# Reshaping an antibody interface with ATP synthase subunit delta

The antibody Fv studied here covers a set of strands, a short loop and neighbouring helices on ATP synthase subunit delta from the Microgenomates group. All structures and binding outcomes below are computed predictions, with no experimental measurement behind them.

Target sequence, possibly a single domain: MDENKVAPTIIGVVSSVETNEEQRRKIKDKALQIFDLKSADFRFSVDKTLIGGFVLLYKSMVLDLSIKRKLSEMV

Starting Fv: VH: QVQLVQSGAEVKKPGESVKVSCKASGYTEPIYYDHWVRQAPGQGLEWMGWIQNFFDEIQYNEKFKGRVTITADKSTSTAYMELSSLRSEDTAVYYCARVANLKQYWGQGTTVTVSS VL: DIQMTQSPSSLSASVGDRVTITCKASQNVGKFLAWYQQKPGKAPKLLISSASTLQSGVPSRFSGSGSGTDFTLTISSLQPEDFATYFCQQSEDNPHTFGQGTKVEIK

Modelled complex:
């Protein structure tokens, strides 16, 4: 319990399309819930090859919520 | 399904460097981390660092600060780990591992022997 | 660094036995805990991620539980192919660290 730990927690978000402020807020809230965090810094990027949805990156974990992933699973 | 194939075994002298390659073939998830982990004879596993392919971020185990360099060549789907100023205690099997969406894929390991 | 301590360091059990391996972290790692199986001469194989998530293709006799500092891997009915060394690993903080391993011997 080091109260002076200053290293920021950064969650990466790769979305299928450009996101507006409301969409980013919803994604941030979901990411914090998934990783059980009170707060974090976020980094947003776009990868249209995802077709839809987004991918979350945190502490070397990858959570792929994209439509591209779901389609590849239908093999 | 991705397969990771690592470069062959190496025998080195103290003070030299070694660069281990890890080539990915087959389907791979678009966003992943490539980790490097080593295992000395009869010992447990030791994490060396990772490189993240989308943001090109790298993290190192501070134990190896200044001696380890992790890189990737996306055009050849190959990751590299270079360890410099080798010591006898660096004798180990070196593994690459790809982490993507709760899945992991491991290379076969590369034995590096450091002896005088 | 976060120290990961496994118990026991080795054990012998018969086919069909329930096997329990524990892992204790020196600091809270939340659910950022994985379990690996390693057979001689082979790379580690991920069994359990996020403390309790069974990986695809891993038999359902394997299960993981715990959060924070105390974690357990359970094999509900040991099979001959489960002879291996098992490692826990935390990924909450850098450096990621592994336990020293638990060798499971059949018979």
């Amino acid at each position: 319990m080091d109260e002076n730990k200053v290293a920021p927690t950064i969650i990466g978000v790769v979305s299928s399309v450009e996101t507006n402020e409301e969409q980013r807020r919803k994604i941030k809230d979901k990411a914090l819930q998934i990783f059980d965090l009170k707060s974090a810094d976020f980094r947003f990027s776009v990868d249209k090859t995802l077709i839809g949805g987004f991918v979350l990156l945190y502490k070397s974990m990858v959570l792929d919520l994209s439509i591209k992933r779901k389609l590849s699973e239908m093999v | 399904q991705v397969q990771l194939v690592q470069s062959g075994a190496e025998v080195k002298k103290p003070g030299e460097s070694v660069k281990v390659s890890c080539k990915a073939s087959g389907y791979t998830e678009p966003i992943y981390y490539d980790h490097w982990v080593r295992q000395a004879p009869g010992q447990g596993l030791e994490w060396m660092g990772w490189i993240q392919n989308f943001f090109d971020e790298i993290q190192y185990n501070e134990k190896f600060k200044g001696r380890v360099t992790i890189t990737a060549d996306k055009s050849t789907s190959t990751a590299y780990m270079e360890l410099s100023s080798l010591r006898s205690e660096d004798t180990a099997v070196y593994y690459c591992a790809r982490v993507a969406n709760l899945k992991q894929y491991w290379g076969q390991g590369t034995t590096v022997t450091v002896s005088s | 660094d976060i120290q990961m301590t496994q118990s026991p360091s080795s054990l012998s059990a018969s086919v069909g036995d329930r096997v329990t391996i524990t892992c204790k972290a020196s600091q809270n790692v939340g659910k950022f805990l994985a379990w690996y199986q390693q057979k001689p001469g082979k790379a580690p194989k991920l069994l359990i991620s996020s403390a309790s998530t069974l990986q695809s293709g891993v038999p359902s006799r394997f299960s993981g539980s715990g959060s924070g500092t105390d974690f357990t891997l359970t094999i509900s009915s040991l099979q001959p192919e489960d002879f291996a060394t098992y490692f826990c690993q935390q990924s909450e903080d850098n450096p990621h660290t592994f336990g020293q391993g638990t060798k499971v011997e059949i018979k």

Numbering is sequential along each chain. Antibody residues are labelled heavy or light, and all others belong to the target. The covered surface combines hydrophobic V14, V55, L57 and V62 with polar S45 and S60 and charged R43 and K59. Each variant is made from the template, the best design so far.

## 1. Heavy F55Y

Introduced into the starting template, heavy F55Y produces a predicted gain in binding. In CDR-H2, phenylalanine rests against target V14, R43, S45 and L57. Tyrosine keeps the R43 packing and hydrogen-bonds to S45, while heavy Q52 comes against L57. A ring bearing a hydroxyl seems to suit this partly polar patch. This variant becomes the template.

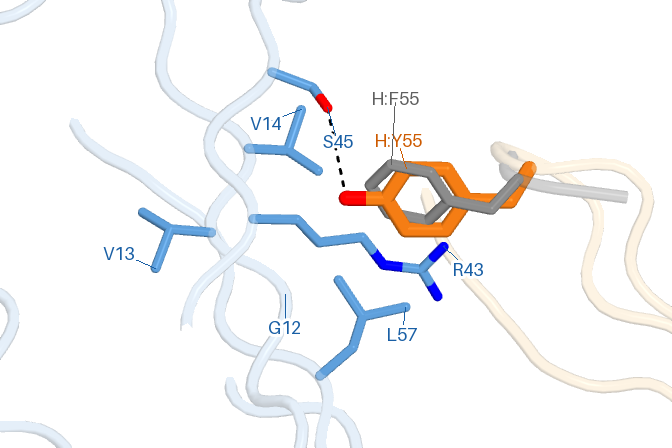
Heavy F55Y, old side chain gray and new orange, with target V14, R43, S45 and L57 in blue. Dashes in these pictures mark polar contacts in a single prediction; the text counts only contacts that most of the models share.

## 2. Heavy Q52L

With heavy Q52L in place, predicted binding is weaker than for the template. Both side chains reach target L57 from CDR-H2, but heavy Y33 now loses its L57 contact, while heavy Y55 adds packing on S45. Branched leucine may disturb its neighbours. Glutamine stays.

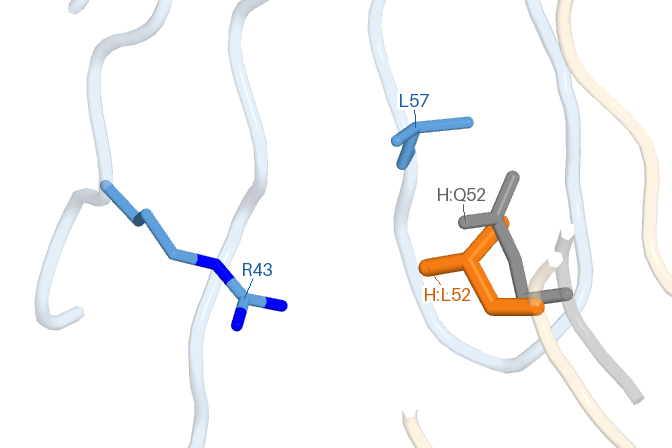
Heavy Q52L beside target R43 and L57.

## 3. Heavy Y33L and light S91W

Under heavy Y33L and light S91W, the interface is expected to weaken. Heavy Y33 in CDR-H1 spans target L57, S60 and V62, while light S91 in CDR-L3 only grazes K59 and S60. The variant cannot be placed reliably, so lost packing and added bulk both remain possible causes. Neither substitution is kept.

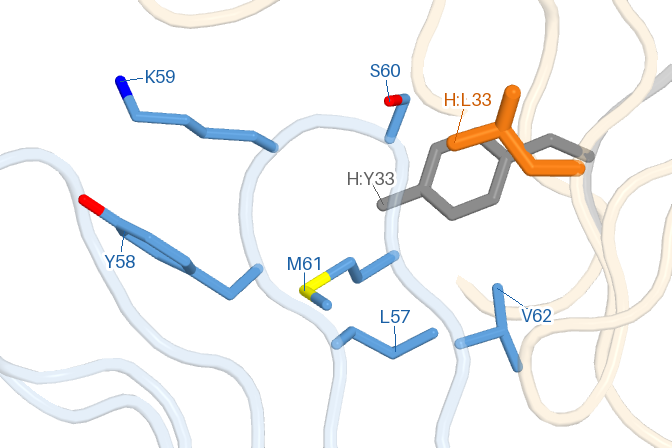
Heavy Y33L with target L57 through V62.

## 4. Heavy Y33R

Introduced into the template, heavy Y33R produces a large predicted loss in binding. The new contacts are uncertain, but a flexible, charged side chain is probably a poor replacement for a ring lying on hydrophobic target L57 and V62. Tyrosine stays.

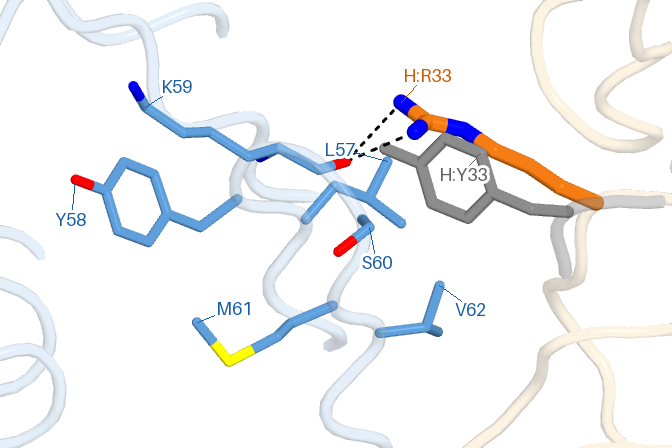
Heavy Y33R near target L57, S60 and V62.

## 5. Heavy E57Q and light F32S

With heavy E57Q and light F32S in place, modelled binding is far weaker, and both are discarded. The first removes the CDR-H2 charge that pairs with target R43. The second removes the CDR-L1 ring covering Y58, K59 and M61. No dependable structure emerges, and either loss could matter.

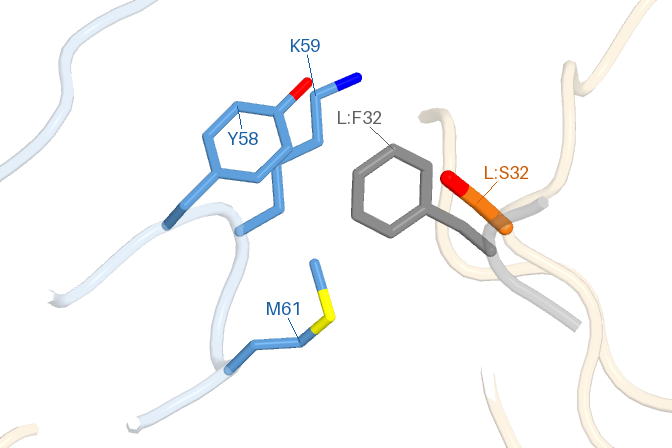
Light F32S with target Y58, K59 and M61.

## 6. Light H96Q

Under light H96Q, the interface is predicted to become neither stronger nor weaker. The CDR-L3 histidine only brushes target S60, whereas glutamine hydrogen-bonds to it, and heavy L102 gains contact with L63. The new bond may merely repay the cost of displacing water. The template is unchanged.

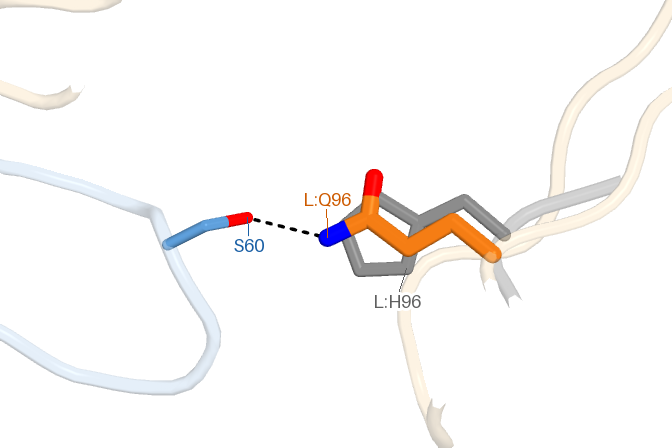
Light H96Q beside target S60.

## 7. Heavy Y55Q and E57Q

Introduced together, heavy Y55Q and E57Q produce a large computed loss in binding and are dropped. Target R43 loses both the ring lying against it and its salt-bridge partner. That plausibly explains the result, although the new arrangement is unresolved.

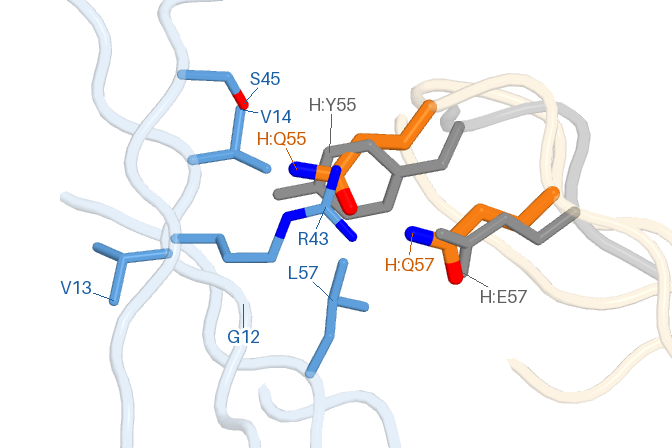
Heavy Y55Q and E57Q with target V14, R43, S45 and L57.

## 8. Light Q27M and H96N

With light Q27M and H96N in place, predicted binding is about the same, so the template stands. Light Q27 in CDR-L1 skims target M1 and E3, and methionine finds no lasting contact. Asparagine, like histidine, hardly reaches S60. Such marginal contacts seem to contribute little.

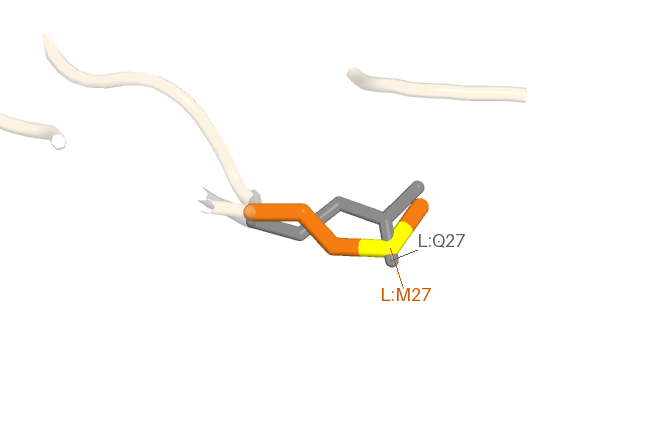
Light Q27M, with the old binder laid onto the new pose and no target residue close enough to draw.

## 9. Heavy F54M

Under heavy F54M, the modelled interface weakens. The CDR-H2 phenylalanine lies against target V14, S45 and D47. Methionine keeps V14 and D47 but loses S45, and heavy Q52 slips off L57. A flat ring may fill this site better than a flexible chain. The substitution is dropped.

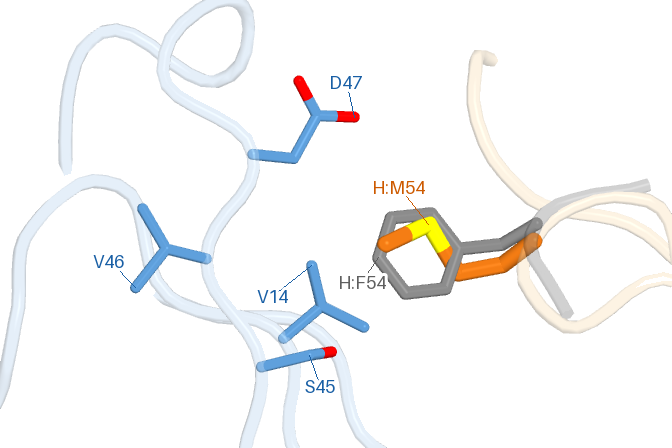
Heavy F54M near target V14, S45 and D47.

## 10. Heavy Y55K

Introduced into the template, heavy Y55K produces a steep predicted loss in binding. Tyrosine packs against target R43 and bonds to S45, while lysine's placement is uncertain. Losing the ring and bringing a positive charge near R43 could both hurt. Tyrosine stays.

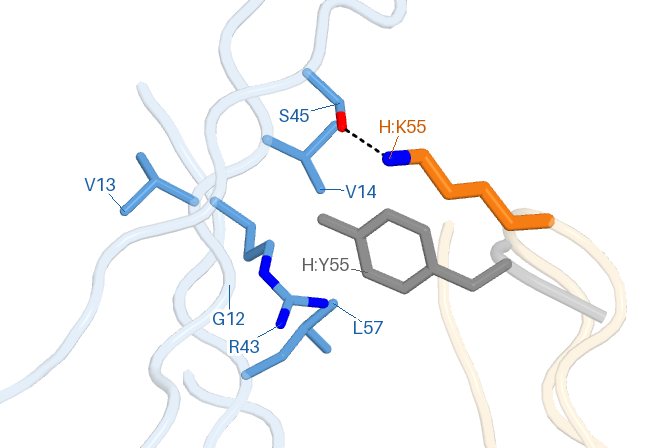
Heavy Y55K with target V14, R43, S45 and L57.

## 11. Heavy Q52W and Y55S

With heavy Q52W and Y55S in place, computed binding is far weaker than for the template. Tryptophan may crowd target L57, where glutamine fits, and serine is probably too short to cover R43. No reliable structure settles the matter, and neither is kept.

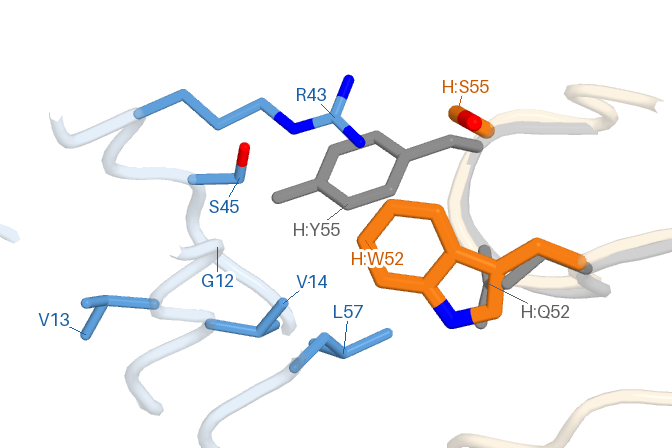
Heavy Q52W and Y55S laid onto the earlier design's pose, near target V14, R43, S45 and L57.

## 12. Heavy Y33H and light H96S

Under heavy Y33H and light H96S, the interface is expected to become much weaker, and both are discarded. The new contacts are unclear. Since light 96 tolerates glutamine and asparagine, suspicion falls on the smaller, more polar ring facing target L57 and V62, though this pair cannot isolate it.

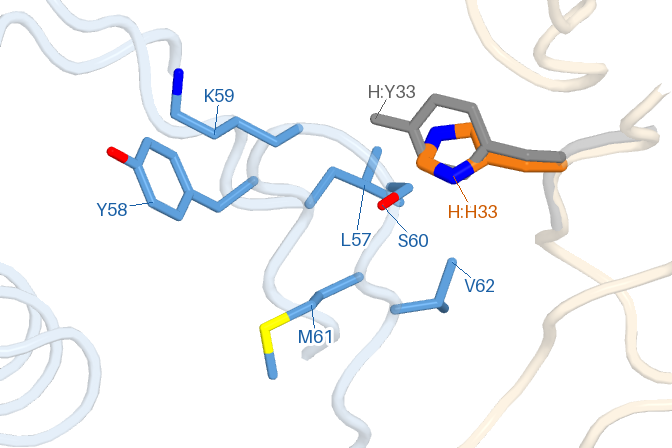
Heavy Y33H with target L57 through V62.

## 13. Light H96R

Introduced into the template, light H96R produces a predicted loss in binding. Where histidine scarcely meets target S60, arginine hydrogen-bonds to it and to the K59 backbone. Heavy L102 gains contact with L63, but light E92 loses its packing on K59. Extra bulk and positive charge beside that lysine may outweigh the new bonds. Histidine stays.

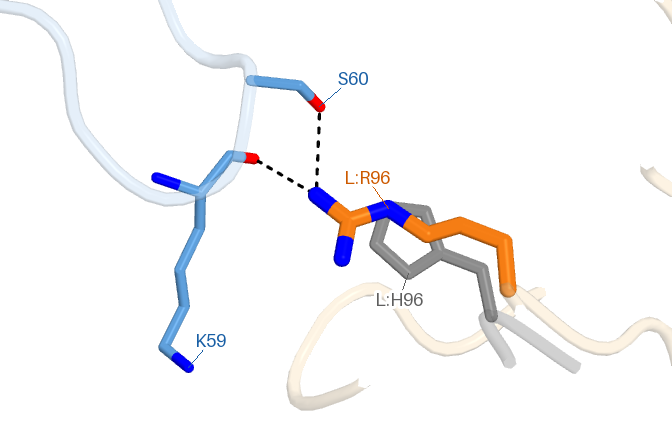
Light H96R beside target K59 and S60.

## 14. Heavy Y55F and E57D

With heavy Y55F and E57D in place, modelled binding is weaker. Phenylalanine regains its original packing but gives up the bond to target S45, while the shorter aspartate still pairs with R43. Packing of heavy Q52 on L57 and light E92 on K59 disappears. Reversing the first variant probably explains at least part of the loss. The template stands.

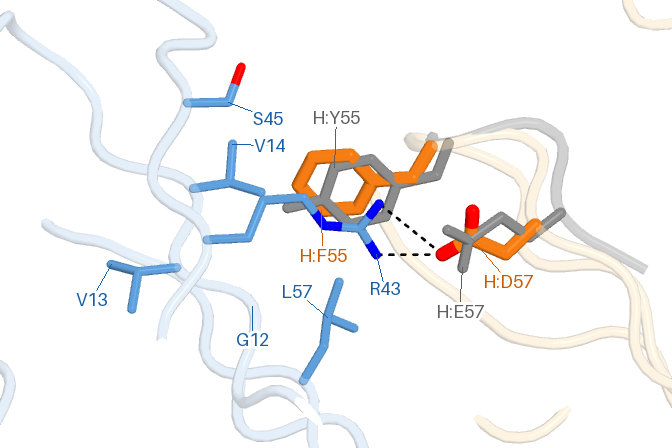
Heavy Y55F and E57D with target V14, R43, S45 and L57.

## 15. Heavy F54H and V99T

Under heavy F54H and V99T, the interface is predicted to strengthen. Histidine keeps a ring against target V14 and S45, gives up D47, and hydrogen-bonds to S45 as heavy Y55 loses that bond. In CDR-H3, threonine grazes S60 and V62 just as valine does. The contacts point toward histidine, but neither substitution is tested alone. Both enter the template.

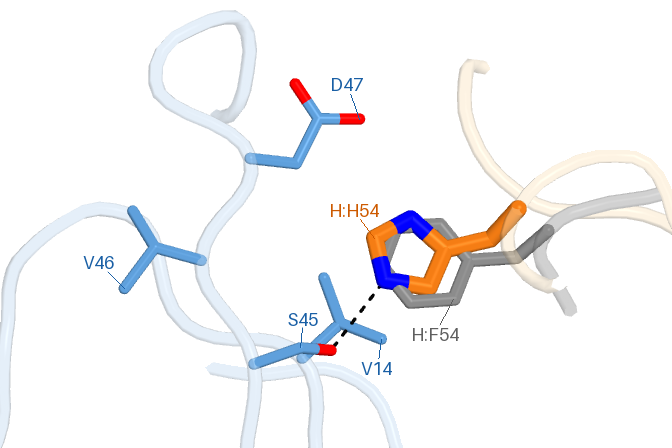
Heavy F54H near target V14, S45 and D47.

## 16. Heavy H54V

Introduced into the new template, heavy H54V produces a large computed loss in binding. Valine still touches target V14 but loses both the packing and the hydrogen bond at S45. As with methionine, losing S45 appears costly. Histidine stays.

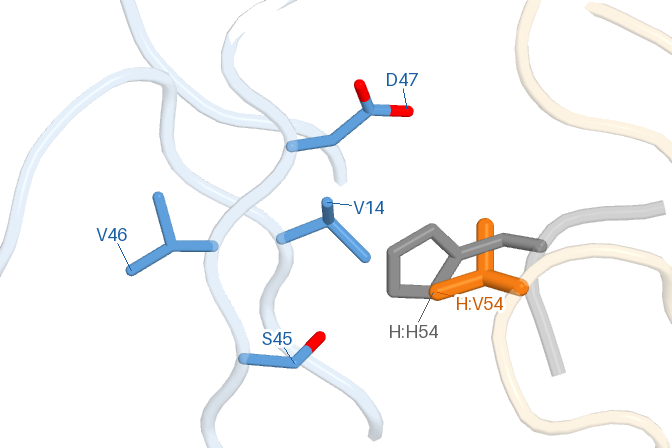
Heavy H54V with target V14, S45 and D47.

## 17. Heavy Y33L

With heavy Y33L alone in place, predicted binding is far weaker than for the template. Leucine retains target S60 and V62 but misses L57, and a new bond from heavy Y55 to the R43 backbone does not compensate. The tyrosine's reach seems important, and it is retained.

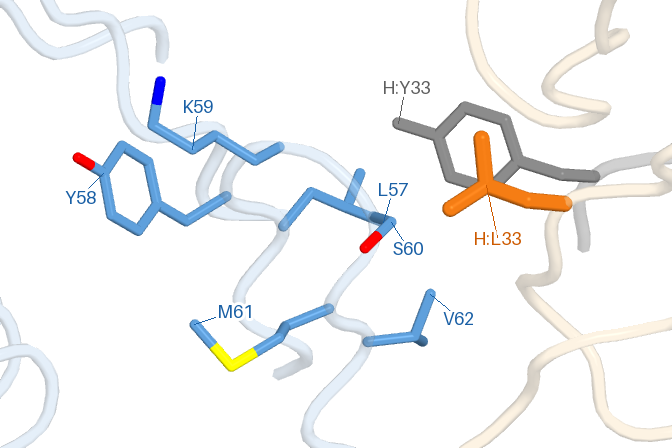
Heavy Y33L near target L57, S60 and V62.

## 18. Heavy P30T and light F32L

Under heavy P30T and light F32L, the modelled interface becomes stronger. In CDR-H1, threonine preserves proline's contact with target L50 and adds a hydrogen bond to K68. Leucine covers Y58, K59 and M61 as phenylalanine does. The added bond is a plausible cause, but the two effects cannot be separated. Both are carried forward.

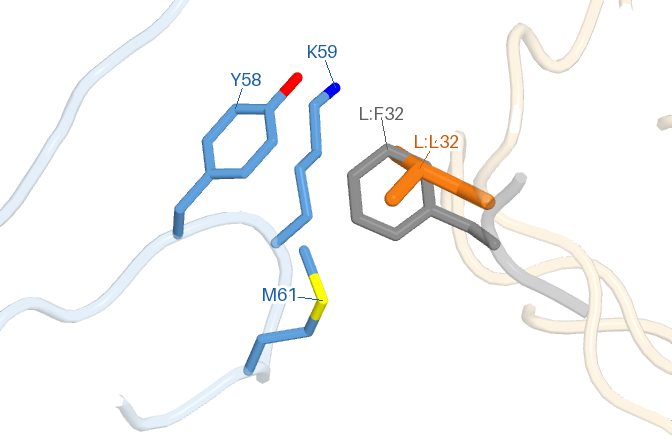
Light F32L with target Y58, K59 and M61.

## What this target wants from a binder

Variant 18 is the best design overall, with far stronger predicted binding than the start and a confidently modelled interface. It carries heavy P30T, F54H, F55Y and V99T, plus light F32L.

Final Fv: VH: QVQLVQSGAEVKKPGESVKVSCKASGYTETIYYDHWVRQAPGQGLEWMGWIQNHYDEIQYNEKFKGRVTITADKSTSTAYMELSSLRSEDTAVYYCARTANLKQYWGQGTTVTVSS VL: DIQMTQSPSSLSASVGDRVTITCKASQNVGKLLAWYQQKPGKAPKLLISSASTLQSGVPSRFSGSGSGTDFTLTISSLQPEDFATYFCQQSEDNPHTFGQGTKVEIK

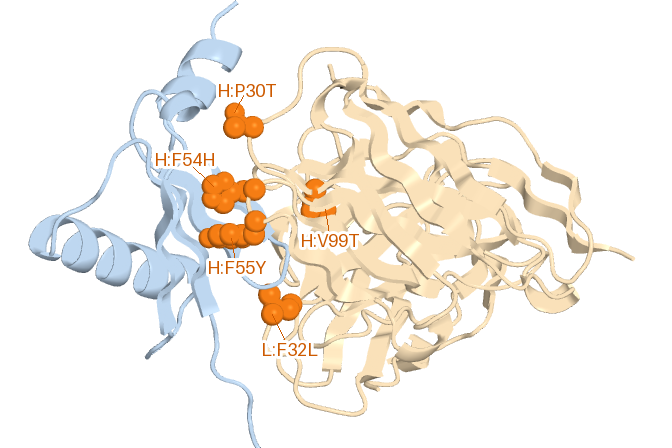
The final complex, target pale blue and binder pale orange, with side chains that differ from the start as orange spheres.

The predictions favor rings over the target's strands, with polar groups where a partner is within reach. Heavy Y33 spans L57, S60 and V62, heavy H54 covers V14 and bonds to S45, and heavy Y55 lies against R43, bonding to its backbone in the final model. Beside them, the preferred design keeps heavy Q52 on L57 and acidic heavy E57 paired with R43.

Around the target's loop, the favored arrangement has hydrophobic light L32 against Y58, K59 and M61, acidic light E92 paired with K59, and heavy T99 now bonded to the S60 backbone. Another small polar residue, heavy T30, reaches K68. Heavy I31 on the hydrophobic patch, heavy Y27 at S72, and backbone bonds from heavy N101 and L102 to V62 also support the modelled interface, though no variant tests them.

The predictions argue against shortening heavy Y33, replacing the ring at heavy 54 or 55, putting leucine at heavy 52, or placing positive charge at heavy 33, heavy 55 or light 96. They also show that an extra hydrogen bond need not improve a design, so each is best judged alongside what happens to neighbouring contacts.